The surface that this antibody Fv covered on its target, a nuclear transport factor 2 family protein from Alphaproteobacteria, ran from helical segments across several strands and the adjoining loops. It was a largely polar patch, with both acidic and basic side chains. All structures and binding outcomes described here were computed, and none has been tested by experiment.

Target sequence: MAEEEINVEILRNAYNAWHETGGDTRVWSDVFADRLDWGSSMEAMPELVFTRQRAPKQEVIKHYEELASEWSMDFFRVNEFIARGERVIALGECSFTHRQTGRKVRGPKIDLWLFKNGKATEFMEY

Starting Fv: VH: QVQLQQSGPRLVRPSQTLSLTCAISGDSVSSEDASWSWIRQSPSRGLEWLGRTDYNGEWINKYAVSVESRITVNPDTSRNQFTLQLNSVTPEDTALYYCARNGGEEGMVHALGYWGQGTLVTVSS VL: QSALTQPASVSGSPGQSITISCTGTSSNPHFGKDLHWYQQHPDKAPKVLLYEATKRPSGVSSRFSGSKSGNTASLTISGLQAEDQADYHCQSKGKNNAWVFGGGTKLTVL

In silico complex, binder last:
Amino acid sequence: MAEEEINVEILRNAYNAWHETGGDTRVWSDVFADRLDWGSSMEAMPELVFTRQRAPKQEVIKHYEELASEWSMDFFRVNEFIARGERVIALGECSFTHRQTGRKVRGPKIDLWLFKNGKATEFMEY
Amino acid sequence: QVQLQQSGPRLVRPSQTLSLTCAISGDSVSSEDASWSWIRQSPSRGLEWLGRTDYNGEWINKYAVSVESRITVNPDTSRNQFTLQLNSVTPEDTALYYCARNGGEEGMVHALGYWGQGTLVTVSS
Amino acid sequence: QSALTQPASVSGSPGQSITISCTGTSSNPHFGKDLHWYQQHPDKAPKVLLYEATKRPSGVSSRFSGSKSGNTASLTISGLQAEDQADYHCQSKGKNNAWVFGGGTKLTVL
């Protein structure tokens, strides 16, 4: 199997489990390298916007656990992967509902990944 | 005050389509903080959530796996109501059907605080 | 896995405390945030009794309390009264973000 196909399959399985479990962040534990470059530009959810930073994976997972305590997943679908070399772009759509207020955020989702040795070393949300 | 009033037939023959209507007063079916559900209840299965529709710029539907091939939940903004359509019914679909909306007080986002009066539907030859 | 398991029936005498469990199959750390309890008297629609496992709506007696541990939520009724005789249902988020109800528990007050 080509490296690009392996990396896409890793992500496909993780995204499917992410949706199926309604946002169990532990699905990402085997995807992330021990440390990764991580950032977010999701303007529709200002609570997720922050500057790219190098972080241990446990901090990344904890951040998404904290967001899951505030936001309930309605769905998360990845419709397409575009891969070249060590990079993968996941294209899809998601919807989340704020647990306290009922505010819903739905829209396109773009995630940019970089892989080394079968682990994600970069994860950027758009 | 949000109120849900149900209507529809009480007897449906096997293989036909069960259709029920839930009329909404005190709210809009397109309210962005609302989720509109159908639930049924039978002695053998208890309460069974069937599906919901939500509005957030577009309509988002979610259905229980057990019925997803046969169910449609349709909003109707012009009449301020939503409908259940369940195709190809069998006697196992005999149940008391409820419509419901989330809420009831602040912070109660996903709990179903508003319920219709219930419609007992019998599926029989 | 999204199925919710409840005991089919429980019973108690007036003045006692009883507990009804609701167990999911997932170890999701946010299980309680998605879990709600309903009380249903005969010939009536269910009413929210507790939401997010432990929160009481206004008008619900403090005799009703909830807790959670792992993938199990518990409803406790203290000072049991005759009018507490009803069906009790839990609801949570199931597989693929669908909602799911437990099988229900019939409480009999002896």
């Amino acid at each position: 199997m080509a490296e690009e196909e392996i990396n896409v399959e890793i992500l496909r399985n993780a995204y499917n489990a992410w949706h199926e479990t309604g946002g169990d962040t532990r699905v990402w534990s085997d995807v992330f390298a021990d440390r990764l470059d991580w950032g977010s530009s999701m303007e529709a959810m200002p609570e997720l916007v922050f500057t790219r930073q190098r972080a241990p994976k446990q901090e990344v997972i904890k951040h998404y656990e904290e967001l899951a305590s505030e936001w309930s997943m309605d769905f998360f679908r990845v419709n397409e992967f575009i891969a070249r070399g060590e990079r993968v772009i996941a294209l899809g759509e998601c919807s989340f509902t704020h647990r306290q207020t009922g505010r819903k955020v739905r829209g396109p989702k773009i995630d940019l990944w970089l892989f080394k040795n079968g682990k994600a070393t970069e994860f950027m949300e758009y | 005050q949000v109120q849900l009033q149900q209507s529809g037939p009480r007897l449906v023959r096997p293989s036909q389509t069960l259709s029920l209507t839930c009329a909404i007063s005190g709210d809009s079916v397109s309210s962005e903080d609302a989720s509109w559900s159908w639930i049924r209840q039978s002695p053998s299965r208890g309460l069974e959530w069937l599906g919901r529709t939500d509005y957030n710029g577009e309509w988002i539907n979610k259905y229980a796996v057990s019925v997803e091939s046969r169910i449609t939940v349709n909003p109707d903004t012009s009449r301020n109501q939503f409908t259940l359509q369940l195709n190809s019914v069998t006697p196992e679909d005999t149940a008391l059907y409820y419509c419901a909306r989330n809420g009831g007080e602040e912070g109660m986002v996903h709990a179903l605080g508003y319920w219709g009066q219930g419609t007992l539907v019998t599926v029989s030859s | 896995q999204s199925a919710l398991t409840q005991p089919a029936s429980v019973s108690g005498s007036p003045g006692q405390s009883i507990t009804i469990s609701c167990t999911g199959t997932s170890s999701n750390p946010h299980f309680g945030k998605d879990l709600h309890w309903y009380q249903q008297h005969p010939d009536k629609a269910p009413k929210v009794l507790l939401y997010e496992a432990t929160k009481r709506p206004s008008g619900v007696s403090s005799r009703f309390s909830g807790s959670k541990s792992g993938n199990t939520a518990s409803l406790t009724i203290s000072g049991l009264q005759a009018e507490d005789q009803a069906d009790y249902h839990c609801q949570s988020k199931g597989k693929n973000n669908a909602w799911v109800f437990g099988g229900g528990t019939k409480l009999t007050v002896l």

Residues are numbered sequentially along each chain, and the antibody's are marked heavy or light. At the start, the heavy chain lay against target Phe75, Lys104 and Arg106, with its CDR-H3 on the loop bearing Arg99 and Gln100. The light chain also met Arg99 and extended over target Ser72 and Met73 to His19 and Glu20. Each round mutated the best design so far, called the reference, and was judged against it.

Round 1 combined heavy D54A + light D34L, and predicted binding was much weaker. Heavy Asp54 in CDR-H2 had rested against target Lys104, while light Asp34 in CDR-L1 had formed a salt bridge with target Arg99. Both mutations removed a carboxylate beside a basic residue, but the variant could not be placed reliably, and this round could not apportion the loss.

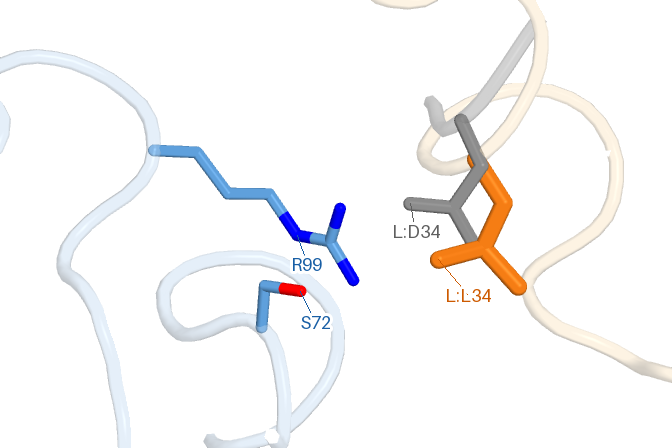
Light D34L near target Ser72 and Arg99, with the old side chain gray, the new one orange and target residues blue. The close-ups each come from a single predicted structure, whose polar contacts are dashed; the discussion ignores those that don't recur across predictions.

In round 2, heavy E32Q + light D34Y was predicted to be strongly deleterious. Heavy Glu32 in CDR-H1 had hydrogen-bonded to target Lys104 through its backbone, which glutamine could in principle still do. Tyrosine could not replace the charge that light Asp34 offered Arg99, making it the likelier cause, although no dependable model showed the new contacts.

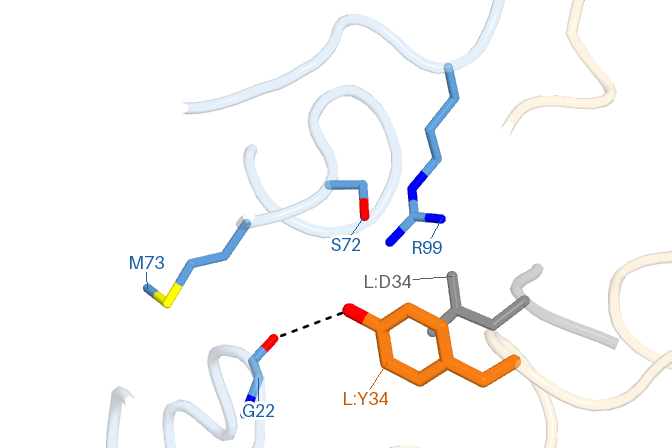
Light D34Y with target Gly22, Ser72, Met73 and Arg99.

Heavy E58Q, in round 3, was predicted to weaken binding. This CDR-H2 glutamate had made a salt bridge with target Arg106. The variant's placement was uncertain, but glutamine keeps nearly the same shape without the charge, so the result suggested that the charge itself mattered.

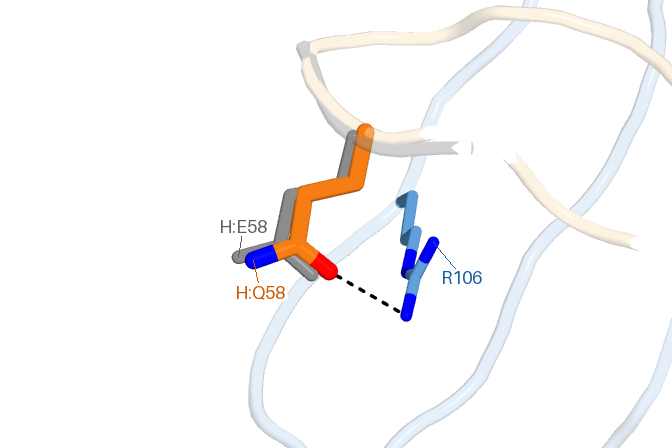
Heavy E58Q beside target Arg106.

With light K93H in round 4, the modelled interface deteriorated sharply. Light Lys93 in CDR-L3 had hydrogen-bonded to target Ser72 and the backbone of Met73, despite lying near the like charge of Arg99. The shorter, more rigid histidine probably could not reach both partners, though its contacts remained unresolved.

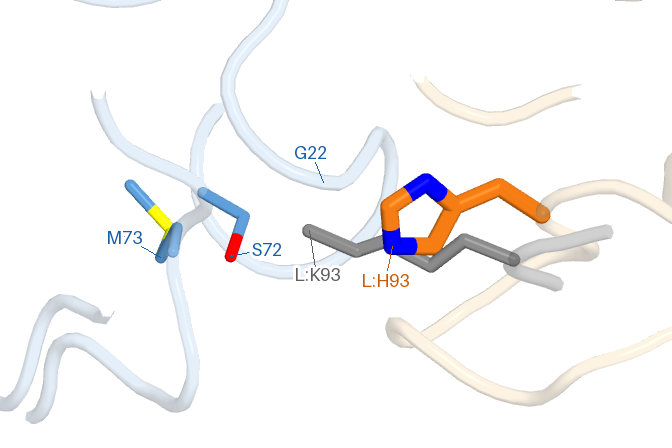
Light K93H with target Gly22, Ser72 and Met73.

Round 5 introduced light N96H, and predicted binding was weaker. Light Asn96 in CDR-L3 had nestled against target His19 and Glu20, sharing a backbone-to-backbone hydrogen bond with the latter. A bulkier ring may have disturbed this close approach, but the model was too uncertain to show it.

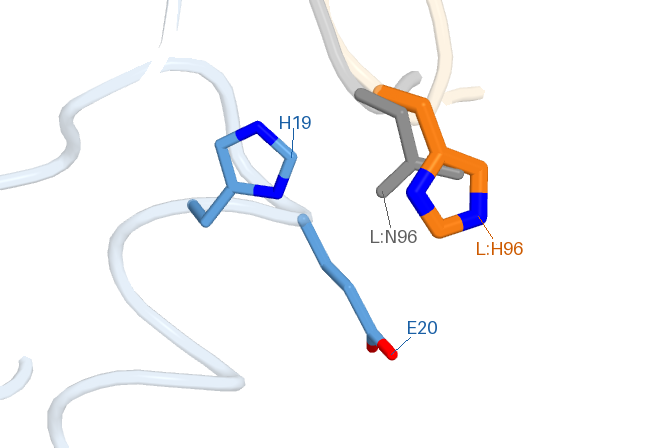
Light N96H beside target His19 and Glu20.

Round 6 made light D34L alone, which was predicted to weaken binding greatly. Leucine resembles aspartate in shape but cannot form its salt bridge with target Arg99, and no trustworthy bound arrangement emerged. This mutation was therefore sufficient for a loss like that of round 1, leaving the effect of heavy D54A unknown.

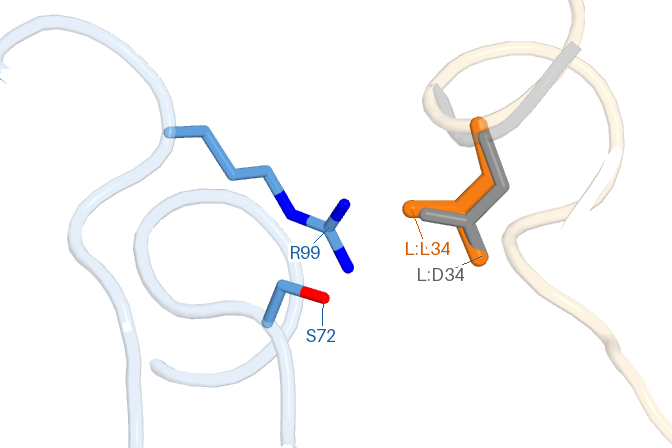
Light D34L, laid onto the earlier design's pose, with target Ser72 and Arg99.

Light N96I, in round 7, was predicted to be deleterious. Isoleucine branches close to the main chain and might have hindered the backbone bond to target Glu20, although its position could not be established. Together with round 5, this suggested that the site at target His19 and Glu20 preferred a compact polar side chain.

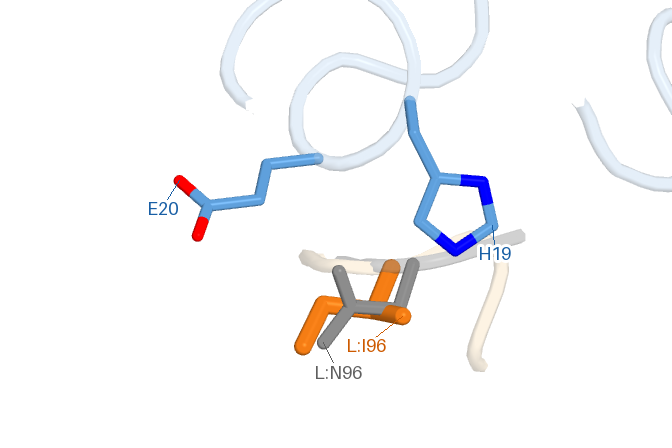
Light N96I beside target His19 and Glu20.

Round 8 paired heavy D33T + D54F, and the modelled interface improved. In CDR-H1, heavy Asp33 had only grazed target Gly102 and Lys104, whereas threonine settled against Gly102. Heavy Phe54 kept the contact with Lys104 and added one with target Asp74, which also gained a salt bridge to heavy Arg52. The ring plausibly offered more packing surface, and removing two carboxylates may have eased the approach to Asp74. Neither mutation could be credited separately, and both passed into the new reference.

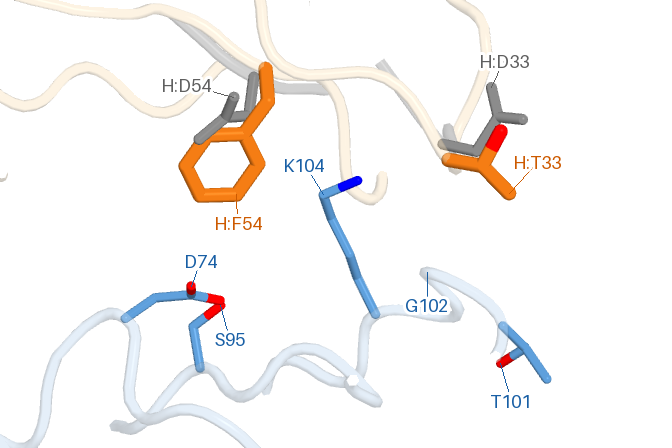
Heavy D33T + D54F with target Asp74, Ser95, Thr101, Gly102 and Lys104.

In round 9, light K55F was predicted to be neutral. The CDR-L2 lysine had merely brushed target Gln100, and phenylalanine found no lasting partner. Elsewhere, light Pro29 gained contact with target Asp24 and light Asn97 bonded to the backbone of target Asp74, while heavy Glu32 and Ala34 lost their backbone bonds to Lys104 and heavy Arg52 lost its salt bridge. These shifts may have offset one another, and the mutation was not kept.

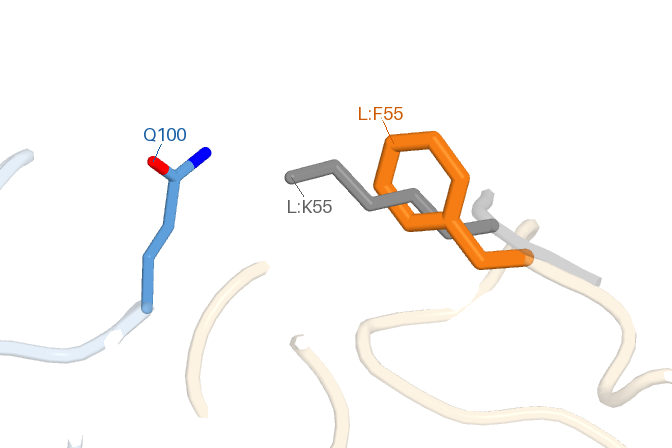
Light K55F with target Gln100.

Predicted binding was much weaker after heavy N56D + light N97G in round 10. Heavy Asn56 in CDR-H2 had lain against target Lys104 and Val105. Light Asn97 in CDR-L3 had hydrogen-bonded to the backbone and side chain of target His19 and touched Met73 and Asp74. Glycine removed that amide, while aspartate added a charge that might have been costly to bury. Without a reliable structure or single mutants, the two effects were inseparable.

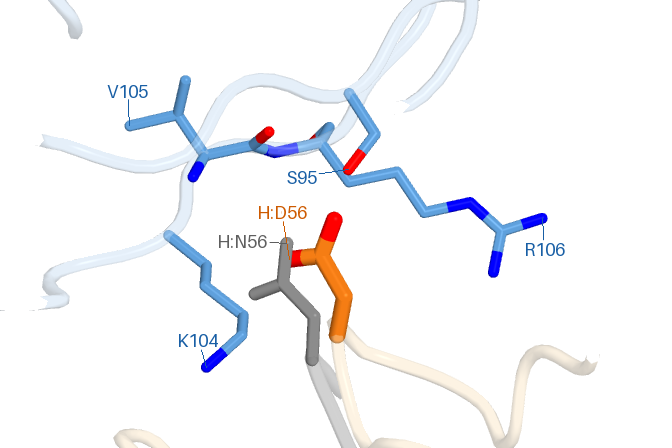
Heavy N56D, laid onto the earlier design's pose, with target Ser95, Lys104, Val105 and Arg106.

Heavy S35T, in round 11, was predicted to be beneficial. The CDR-H1 serine had made no persistent target contact, and threonine, which keeps the hydroxyl and adds a methyl group, just reached target Lys104. The salt bridge from heavy Arg52 to target Asp74 disappeared. These contacts did not readily explain the gain, though the methyl may have steadied the loop. The variant became the reference.

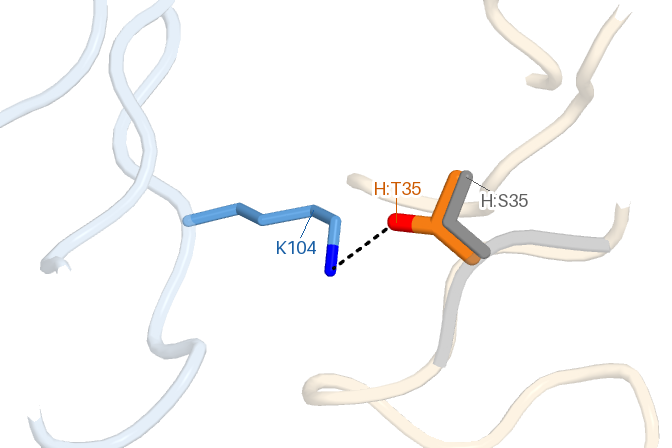
Heavy S35T beside target Lys104.

Round 12 brought light N28H, and the modelled interface deteriorated markedly. Light Asn28 in CDR-L1 had sat against target Asp24. The larger imidazole may have fitted poorly there or altered the loop, but the variant had no well-defined position on the target.

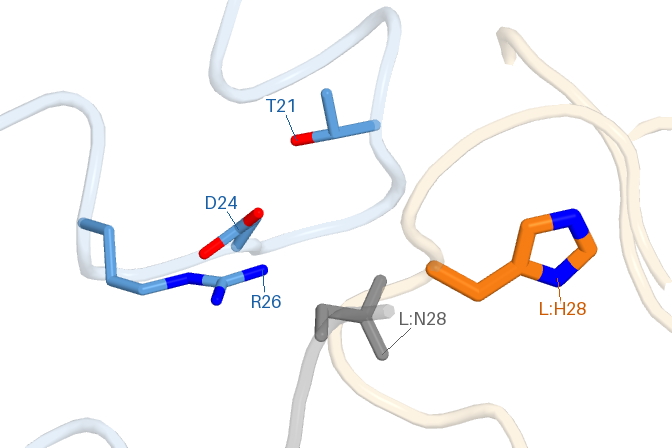
Light N28H, laid onto the earlier design's pose, with target Thr21, Asp24 and Arg26.

In round 13, heavy G107H was predicted to be highly deleterious. This CDR-H3 glycine had made only glancing contact with target Arg99 and Gln100, and the histidine variant could not be positioned with confidence. So little contact hardly accounted for the loss. Glycine may instead have allowed a loop shape that larger residues adopt less easily.

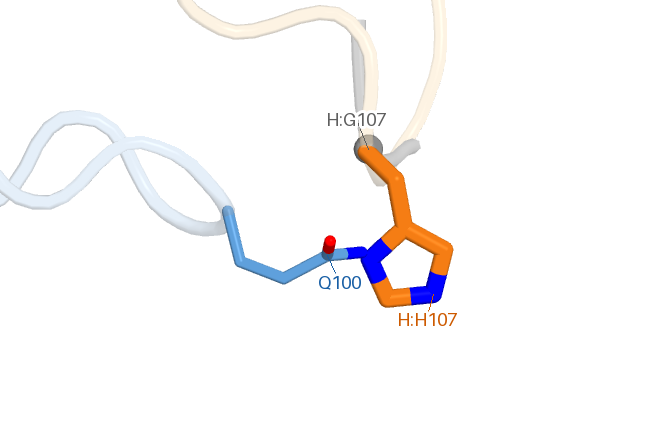
Heavy G107H, laid onto the earlier design's pose, with target Gln100.

Round 14 joined heavy R52K + G107Y, and predicted binding was weaker. Heavy Arg52 in CDR-H2 had lightly touched target Asp74, whereas lysine held no consistent contact. The tyrosine leaned on target Gln100 more fully than glycine had, but light Asn28 lost its contact with target Asp24. A large ring could thus be accommodated in the model, although its own effect could not be separated from that of the lysine.

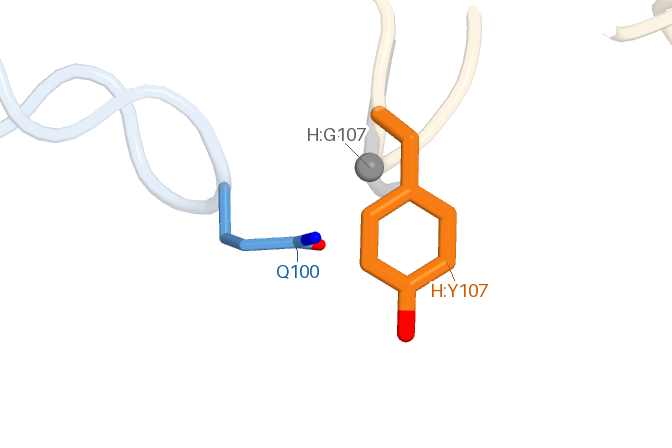
Heavy G107Y beside target Gln100.

Heavy H110L, in round 15, was predicted to strengthen binding. The CDR-H3 histidine had contacted target Ser72, Thr97 and Arg99, of which leucine retained only Arg99. Heavy Thr33 gained contact with target Thr101, and heavy Val109 drew away from target Gly102. Leucine may have suited the aliphatic stem of Arg99 better than a polar ring did, with fit counting for more than breadth of contact. This variant became the reference.

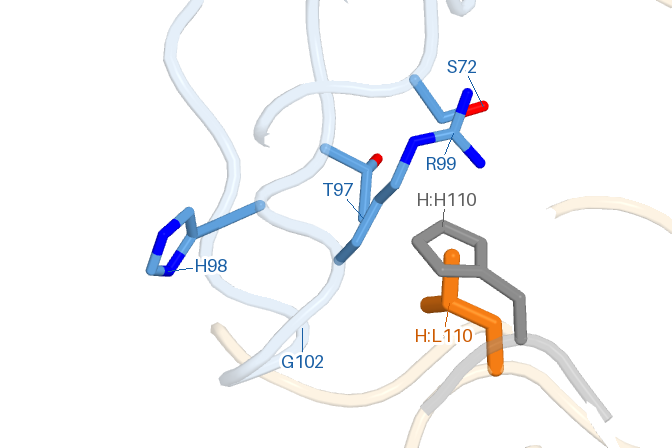
Heavy H110L with target Ser72, Thr97, His98, Arg99 and Gly102.

Round 16 made heavy R52K alone, and the modelled interface deteriorated. Lysine formed a salt bridge with target Asp74, which arginine had scarcely reached, and light His30 gained contact with target Ser69. The contacts therefore did not explain the result. Arginine might have supported the neighbouring antibody loops, a role also compatible with round 14.

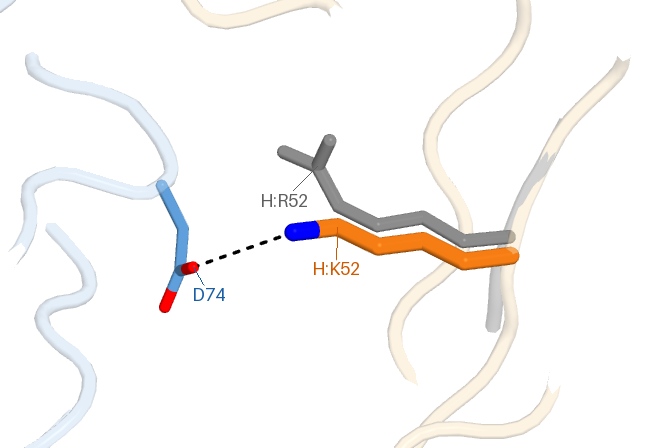
Heavy R52K beside target Asp74.

With light S26T in round 17, predicted binding was essentially unchanged. The CDR-L1 serine had only skimmed target Arg26, and threonine made no sustained contact, as might be expected of a conservative change at the rim. The reference was retained.

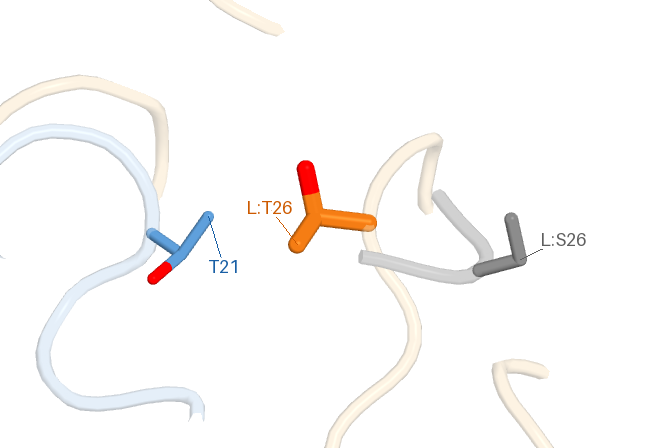
Light S26T with target Thr21.

The best design overall was the reference from round 15, carrying heavy D33T + S35T + D54F + H110L and an unchanged light chain. Its predicted binding was much stronger than that of the starting Fv, and its interface was modelled with confidence.

Final Fv: VH: QVQLQQSGPRLVRPSQTLSLTCAISGDSVSSETATWSWIRQSPSRGLEWLGRTFYNGEWINKYAVSVESRITVNPDTSRNQFTLQLNSVTPEDTALYYCARNGGEEGMVLALGYWGQGTLVTVSS VL: QSALTQPASVSGSPGQSITISCTGTSSNPHFGKDLHWYQQHPDKAPKVLLYEATKRPSGVSSRFSGSKSGNTASLTISGLQAEDQADYHCQSKGKNNAWVFGGGTKLTVL

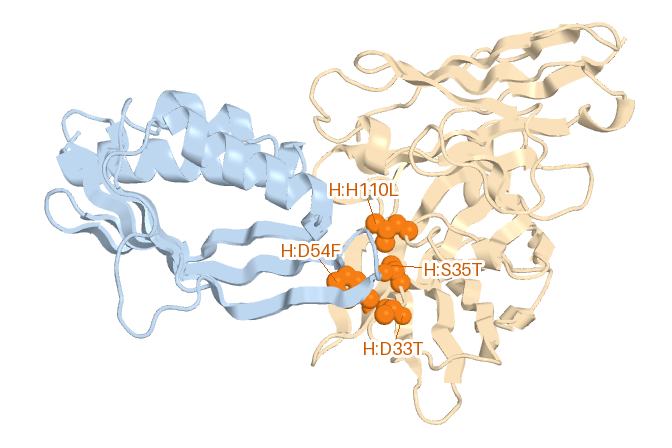
The whole final complex, with the target pale blue, the binder pale orange and side chains that differ from the start as orange spheres.

The predictions favored a binder organized around three basic target residues. At Arg99, they favored a carboxylate from light Asp34, accompanied by aliphatic packing from heavy Val109 and Leu110. At Arg106, they favored the charge of heavy Glu58, with heavy Ile60 alongside. Lys104 was best served by uncharged partners, which in the final model included the ring of heavy Phe54 and hydrogen bonds from heavy Thr35, heavy Asn56 and the backbone of heavy Ala34. Heavy Thr33 covered nearby target Thr101 and Gly102, though its benefit was seen only jointly with the phenylalanine.

On the rest of the patch, the predictions favored closely fitted polar groups: light Lys93 reaching target Ser72 and Met73, and the compact amides of light Asn96 and Asn97 at target His19 and Glu20. They argued against neutralizing light Asp34 or heavy Glu58, replacing heavy Arg52 with lysine, putting isoleucine at light position 96, or putting histidine at light positions 28, 93 or 96 or heavy position 107. An added contact, even a salt bridge, was not by itself a sign of stronger predicted binding.